Q: The target is the calponin-homology domain of human plectin: RVQKKTFTKWVNKHLIKAQRHISDLYEDLRDGHNLISLLEVLSGDSLPREKGRMRFHKLQNVQIALDYLRHRQVKLVNIRNDDIADGNPKLTLGLIWTIILHFQ

The starting design is an 84-residue minibinder: NHEENQRDLAILLSLLRQFLNVSEEISALEAAGSGDARRRAREAEARQKEIIRRQAEVVERASRRLPEAELAQFYDDFFDLAEQ

In silico complex, binder last:
């Protein structure tokens, strides 16, 4: 519970640079758009994204973010795009924690 | 071995709690907004970076020691314990 609040603040500290905000860490990362924007802010890179609103597009956008992290040599253990798209609390926290470890 | 994993999990849990405590400290200092608070926030951010570096070091040594399936279980154990 405390991790959710703290990680949300950390994410918003960076997302403000992309003019984005999340209110609920588990819900507002599900479509992949905020996750992609977070990685763009942290890395300075530009990432592709799908603009569709169907589940297939959400899964693709989350996968784009996960693949980028793997390209950056970040070890993503047992985290799949559907875990994030479904708002799984433990795996969403694990993903954000892993991003914090790599980019700080 | 099992003893090393338990030791690493305990270290990670302690570092996570420290990370969370420092994050609350930073939030309070930013709300205060004075020049002294800004200086103390920067010092707290430096302490937080060191906590993160130490977490990454523990994770790295566990990842060198453990096959991927055992590393996945290590992460599951960590987050199960962290949610208590």
């Amino acid at each position: 519970r405390v991790q959710k609040k703290t990680f949300t603040k950390w994410v918003n500290k960076h997302l403000i640079k992309a003019q984005r905000h999340i209110s609920d860490l588990y819900e507002d990362l599900r479509d992949g758009h905020n996750l992609i924007s977070l990685l763009e802010v942290l890395s300075g890179d530009s990432l592709p994204r799908e603009k569709g609103r169907m589940r297939f597009h959400k899964l693709q956008n989350v996968q784009i973010a996960l693949d980028y992290l793997r390209h950056r040599q970040v070890k993503l253990v047992n985290i799949r795009n559907d875990d994030i798209a479904d708002g799984n609390p433990k795996l969403t926290l694990g993903l954000i924690w892993t991003i914090i470890l790599h980019f700080q | 071995n099992h003893e090393e994993n338990q030791r690493d999990l305990a270290i990670l849990l302690s570092l996570l709690r420290q990370f969370l405590n420092v994050s609350e400290e930073i939030s309070a200092l930013e709300a205060a907004g004075s020049g002294d608070a800004r200086r103390r926030a920067r010092e707290a951010e430096a302490r937080q970076k060191e906590i993160i570096r130490r977490q990454a070091e523990v994770v790295e040594r566990a990842s060198r020691r453990l096959p991927e399936a055992e590393l996945a279980q290590f992460y599951d154990d960590f987050f199960d314990l962290a949610e208590q």

How does it sit on the target?

A: On binder helix 1, F19 and L20 rest against a target patch around T6. Helix 2 lays I52, Q55 and V59 along the target helix bearing W97 and L101. From helix 3, F78 and F79 meet target W97, while D76 and D80 pair with target K90. All structures and outcomes here are computed predictions, with no experimental test behind them.

Q: What does S27D+D76N do?

A: The modelled interaction gets stronger, and this variant becomes the template, the design that further changes build on. S27 hydrogen-bonds to target K9, whereas the negatively charged D27 forms salt bridges with target K5 and K9. N76 gives up the bridge to target K90. The new charge pairing may outweigh that loss, but neither change is isolated.

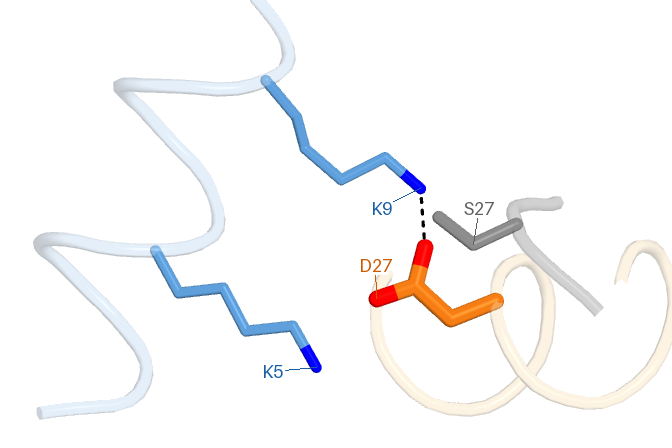
S27D beside target K5 and K9, with the old side chain gray, the new one orange and target residues blue. Only one of the repeated predictions is pictured each time, with dashes for its possible hydrogen bonds; the text follows the consensus of the predictions, so the two can differ.

Q: And Q48R+F78L?

A: Predicted affinity is about the same, so the template stays. On helix 2, Q48 has no lasting contact, and R48 brings a positive charge near the similarly charged target K13. L78 touches target W97, as F78 does.

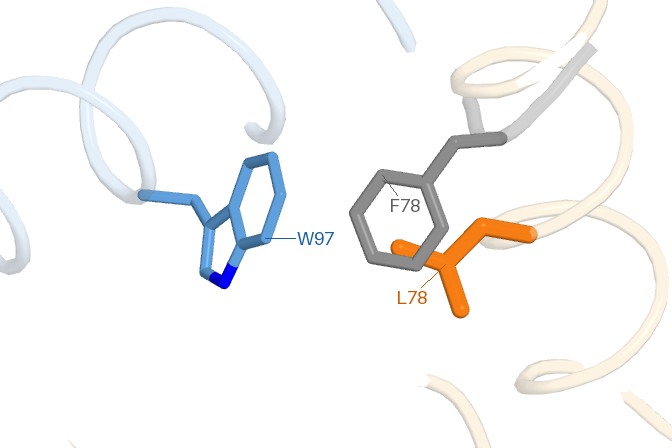
F78L next to target W97.

Q: How does L71F+A72V fare?

A: It underperforms badly in silico and is dropped. On helix 3, F71 leans on target K75, which L71 only grazes. V72 keeps alanine's contact with target V77 but loses its backbone hydrogen bond to target N78. Two salt bridges from binder helix 1 also vanish, so the added bulk may shift the whole binder.

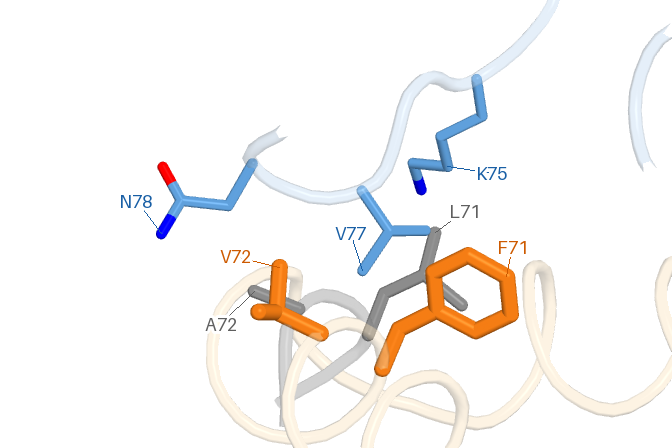
L71F+A72V with target K75, V77 and N78.

Q: What about Y75L?

A: This variant is predicted to bind more tightly and becomes the template. Y75 lies against target V77, while L75 meets target W97, as binder Q55 now also does through packing. Leucine plausibly suits the tryptophan's nonpolar surface, even though binder A72 loses its hydrogen bond to target N78.

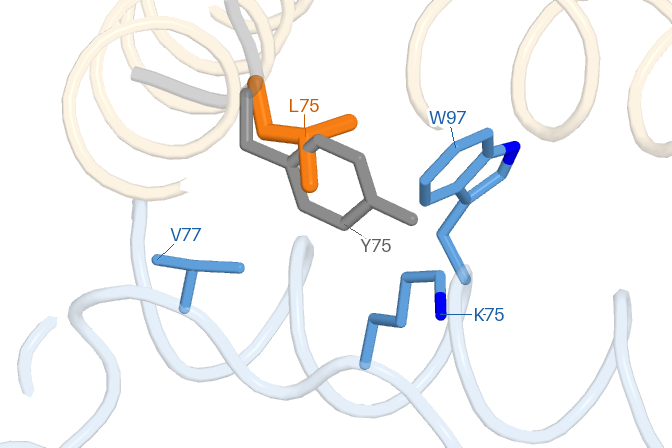
Y75L among target K75, V77 and W97.

Q: What happens with N76Y+F79H?

A: Predicted affinity is lower, and neither change is kept. Y76 preserves asparagine's hydrogen bond to target K90 and adds packing there. H79 retains target G94 and W97 but loses phenylalanine's contact with K90. A smaller, more polar ring may suit this patch less well, though Y76 could share the blame.

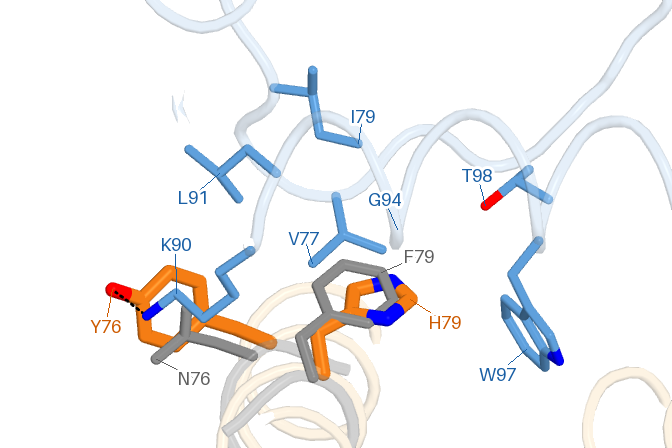
N76Y+F79H with target residues including K90, G94 and W97.

Q: And Q48M by itself?

A: The modelled interaction is essentially unchanged, as is the template. Neither glutamine nor methionine makes a stable contact with the target here.

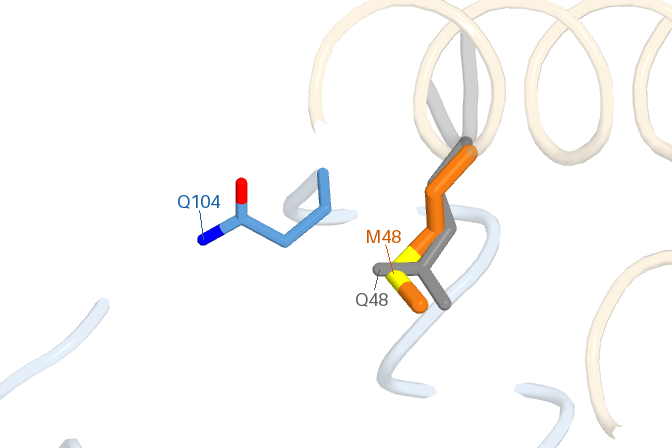
Q48M shown with target Q104.

Q: What comes of E68Y+A72D?

A: It is expected to be a much weaker binder and is set aside. Y68, like E68, only brushes the target loop around V77. D72 keeps alanine's contact there and adds hydrogen bonds to target N78, but binder F19, D27 and Q55 each lose packing. Holding a charge against this loop may cost more than the new bonds return.

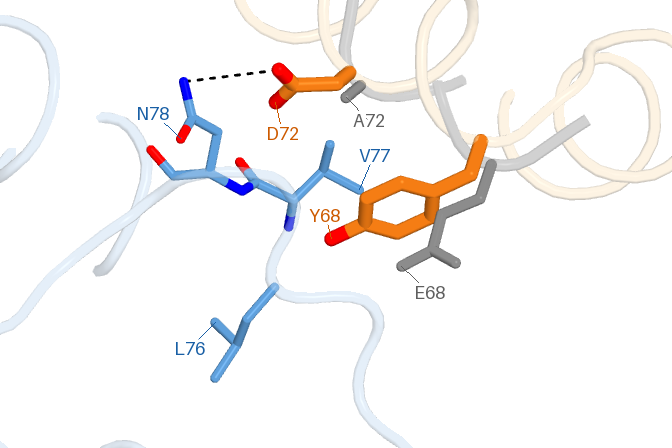
E68Y+A72D by target L76, V77 and N78.

Q: How about E68F+F79S?

A: The modelled interaction gets far weaker, so the template stands. No reliable bound arrangement emerges, leaving the new contacts unknown. Serine removes the ring that covers target K90, G94 and W97, a plausible cause that cannot be separated from E68F.

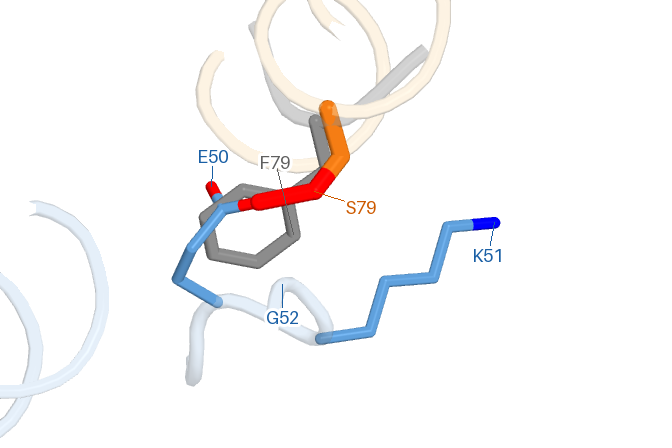
F79S with target E50, K51 and G52, the old binder overlaid on the new pose.

Q: What does F79Y+A82Y do?

A: Predicted affinity holds roughly level, and the pair is not adopted. Y79 keeps phenylalanine's contacts and reaches target I79 and L91 too. Y82 keeps a backbone hydrogen bond to target Q3, adds bonds to the target backbone at K90 and G94, and touches target L93. Losses on binder helices 1 and 2 may offset these gains.

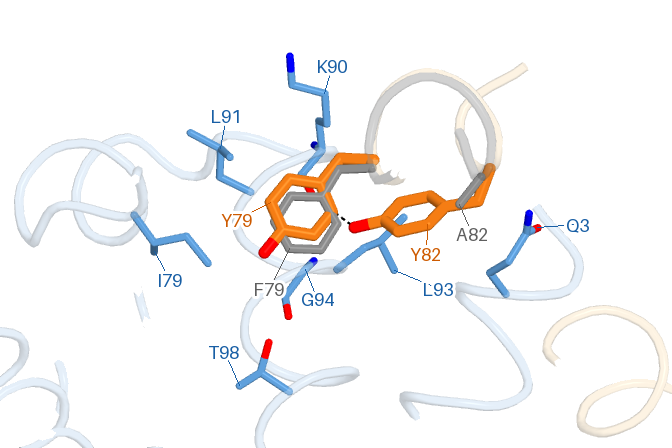
F79Y+A82Y with target residues including Q3, K90, L93 and G94.

Q: And L16M+F19L?

A: It performs about like the template in silico and is not kept. On helix 1, L16 only skims target Q3 and F7, while M16 reaches target W97. L19 loses phenylalanine's hold on target T6, F7 and I100, so gain and loss may cancel.

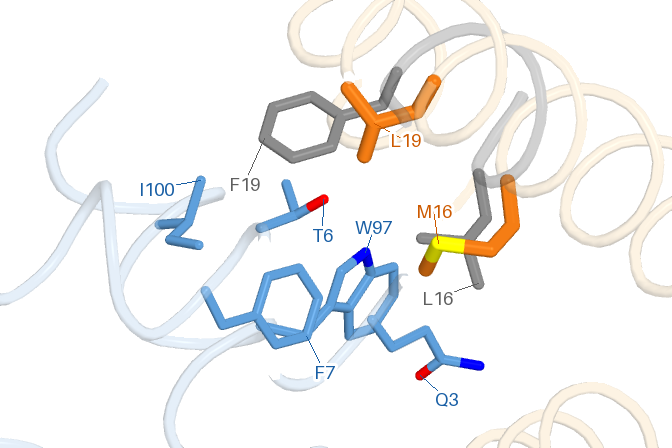
L16M+F19L with target Q3, T6, F7, W97 and I100.

Q: How does I52F+N76Q fare?

A: It is predicted to bind far more weakly and is discarded. Compared with I52, F52 gains target F7, W97 and Q104 but leaves L101. Q76 trades a hydrogen bond to target K90 for contact with target V77. Binder D27 loses its salt bridge to target K9, suggesting that helix 1 is displaced.

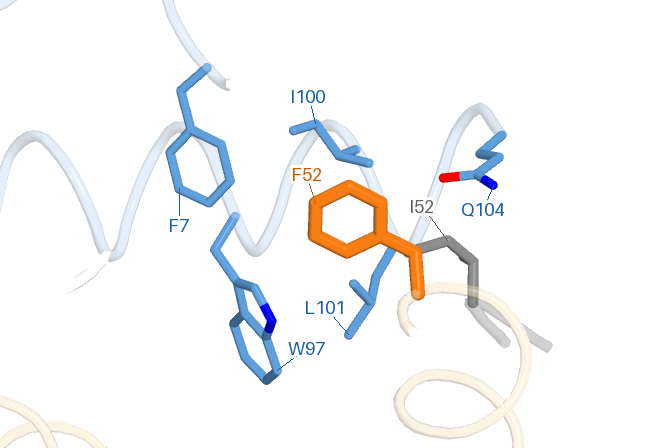
I52F among target F7, W97, I100, L101 and Q104.

Q: What about F78L alone?

A: It underperforms in silico, so the template keeps F78. Both side chains touch target W97, and that contact does not explain the result. Elsewhere, helix 3 gains some packing while binder F19, I52 and Q55 lose some.

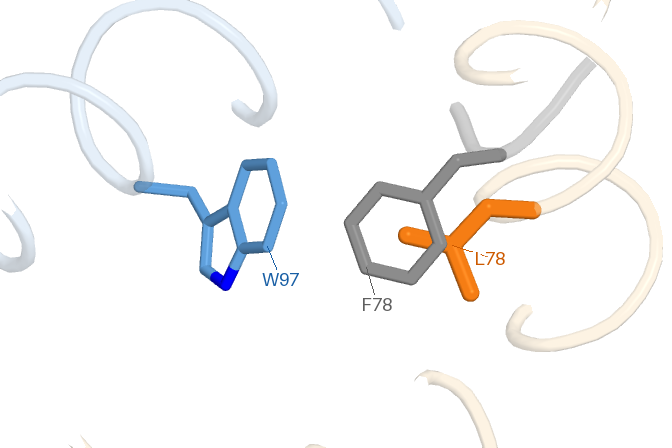
F78L beside target W97.

Q: What happens with L16F+Q48M?

A: Predicted affinity is higher, and both changes enter the template. Where L16 makes only glancing contact, F16 settles against target Q3, F7 and W97. M48 still has no steady partner and makes no difference alone, so L16F probably supplies the gain, its larger ring spanning the two target aromatics.

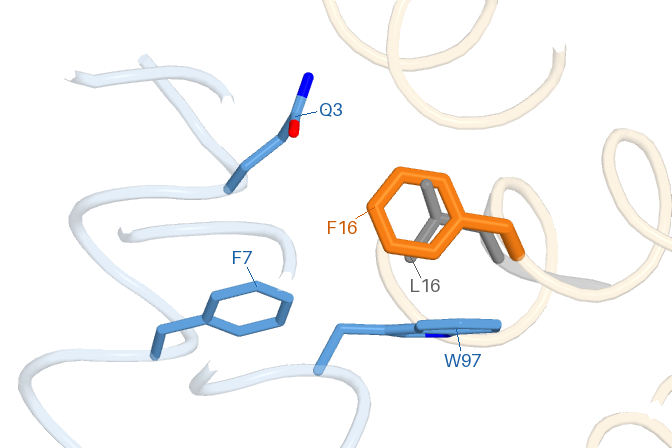
L16F with target Q3, F7 and W97.

Q: And L66M+L75R?

A: The modelled interaction gets slightly weaker, leaving the template as it is. Binder position 66, in a loop, has no steady contact either way. R75 exchanges leucine's packing against target V77 and W97 for a hydrogen bond to the V77 backbone and contact with target I79. Leaving the tryptophan may account for the dip.

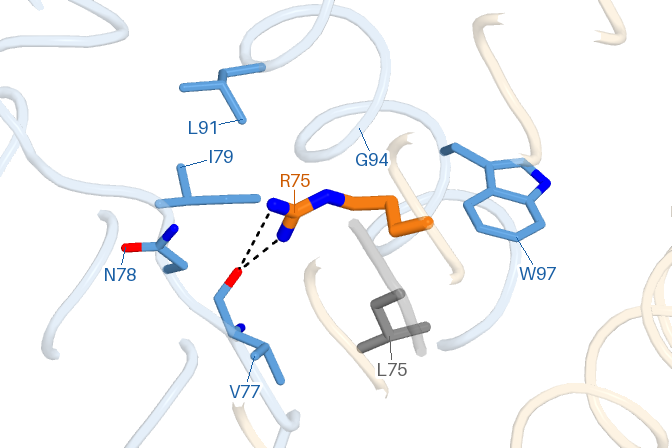
L75R with target residues including V77, I79 and W97.

Q: What does L75R+F78L do?

A: It is predicted to bind slightly more tightly and becomes the template. R75 again bonds to the backbone of target V77, but now keeps leucine's packing partners and adds target I79 and G94. L78, like F78, touches target W97. The smaller leucine may leave room for arginine, which could explain why F78L is unfavorable alone and shows no benefit with Q48R.

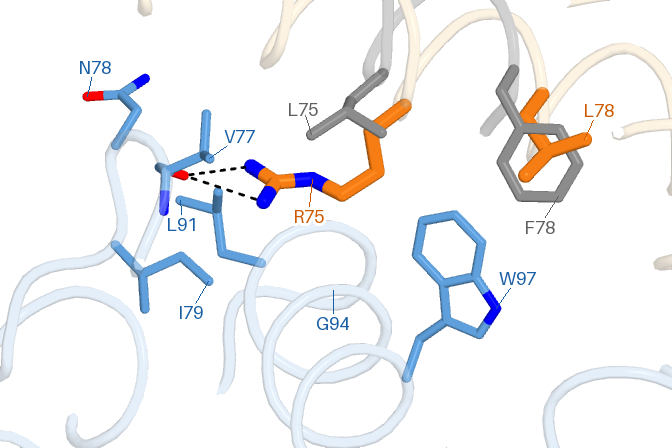
L75R+F78L with target residues including V77, I79, G94 and W97, the old binder overlaid on the new pose.

Q: How about F16Y+F79L?

A: This is expected to be a weaker binder, and it is not carried forward. Y16 keeps phenylalanine's contacts and adds a hydrogen bond to target Q3. L79 touches only target K90, losing target L93, G94 and W97 and a backbone bond to Q3. That loss seems the likelier cause, though neither change is isolated.

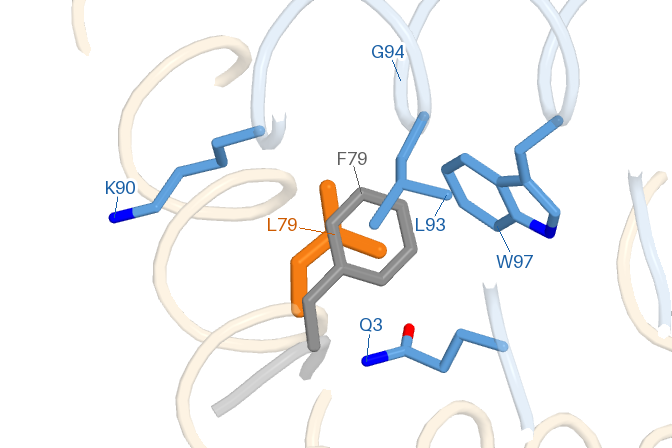
F79L with target Q3, K90, L93, G94 and W97.

Q: Which design comes out best overall?

A: The one carrying L16F+S27D+Q48M+Y75R+D76N+F78L, which is predicted to bind far more tightly than the start, with a confidently modelled interface: NHEENQRDLAILLSLFRQFLNVSEEIDALEAAGSGDARRRAREAEARMKEIIRRQAEVVERASRRLPEAELAQFRNDLFDLAEQ

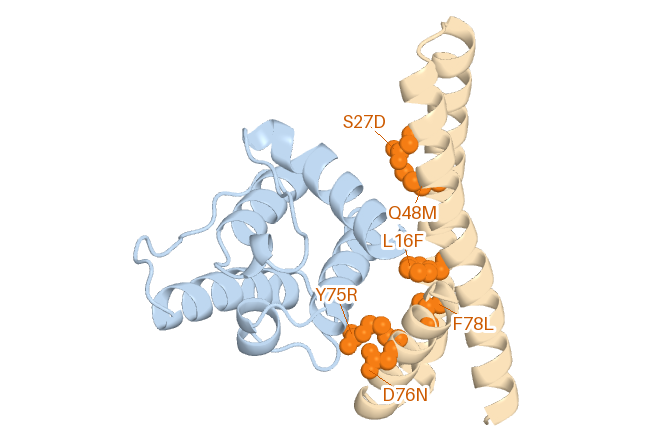
The final complex, with the target pale blue, the binder pale orange and side chains that differ from the start as orange spheres.

Q: What does this target want from a binder?

A: The predictions favor nonpolar cover around target W97 and F7. On the binder, that means phenylalanine at 16 and a large aromatic at 79, supported by F19, L20, I52 and V59. They also favor acidic side chains at binder positions 24, 27, 30 and 80, facing target K5, K9 and K90. Binder position 75 does best when it reaches target W97, either as leucine or as arginine paired with L78.

The predictions disfavor shrinking binder F78 alone. Judging from paired changes, they also argue against smaller residues at binder position 79, extra bulk at 52 or at 71 and 72, and a charge at 72. Added local contacts often bring no predicted gain when contacts elsewhere on the interface slip.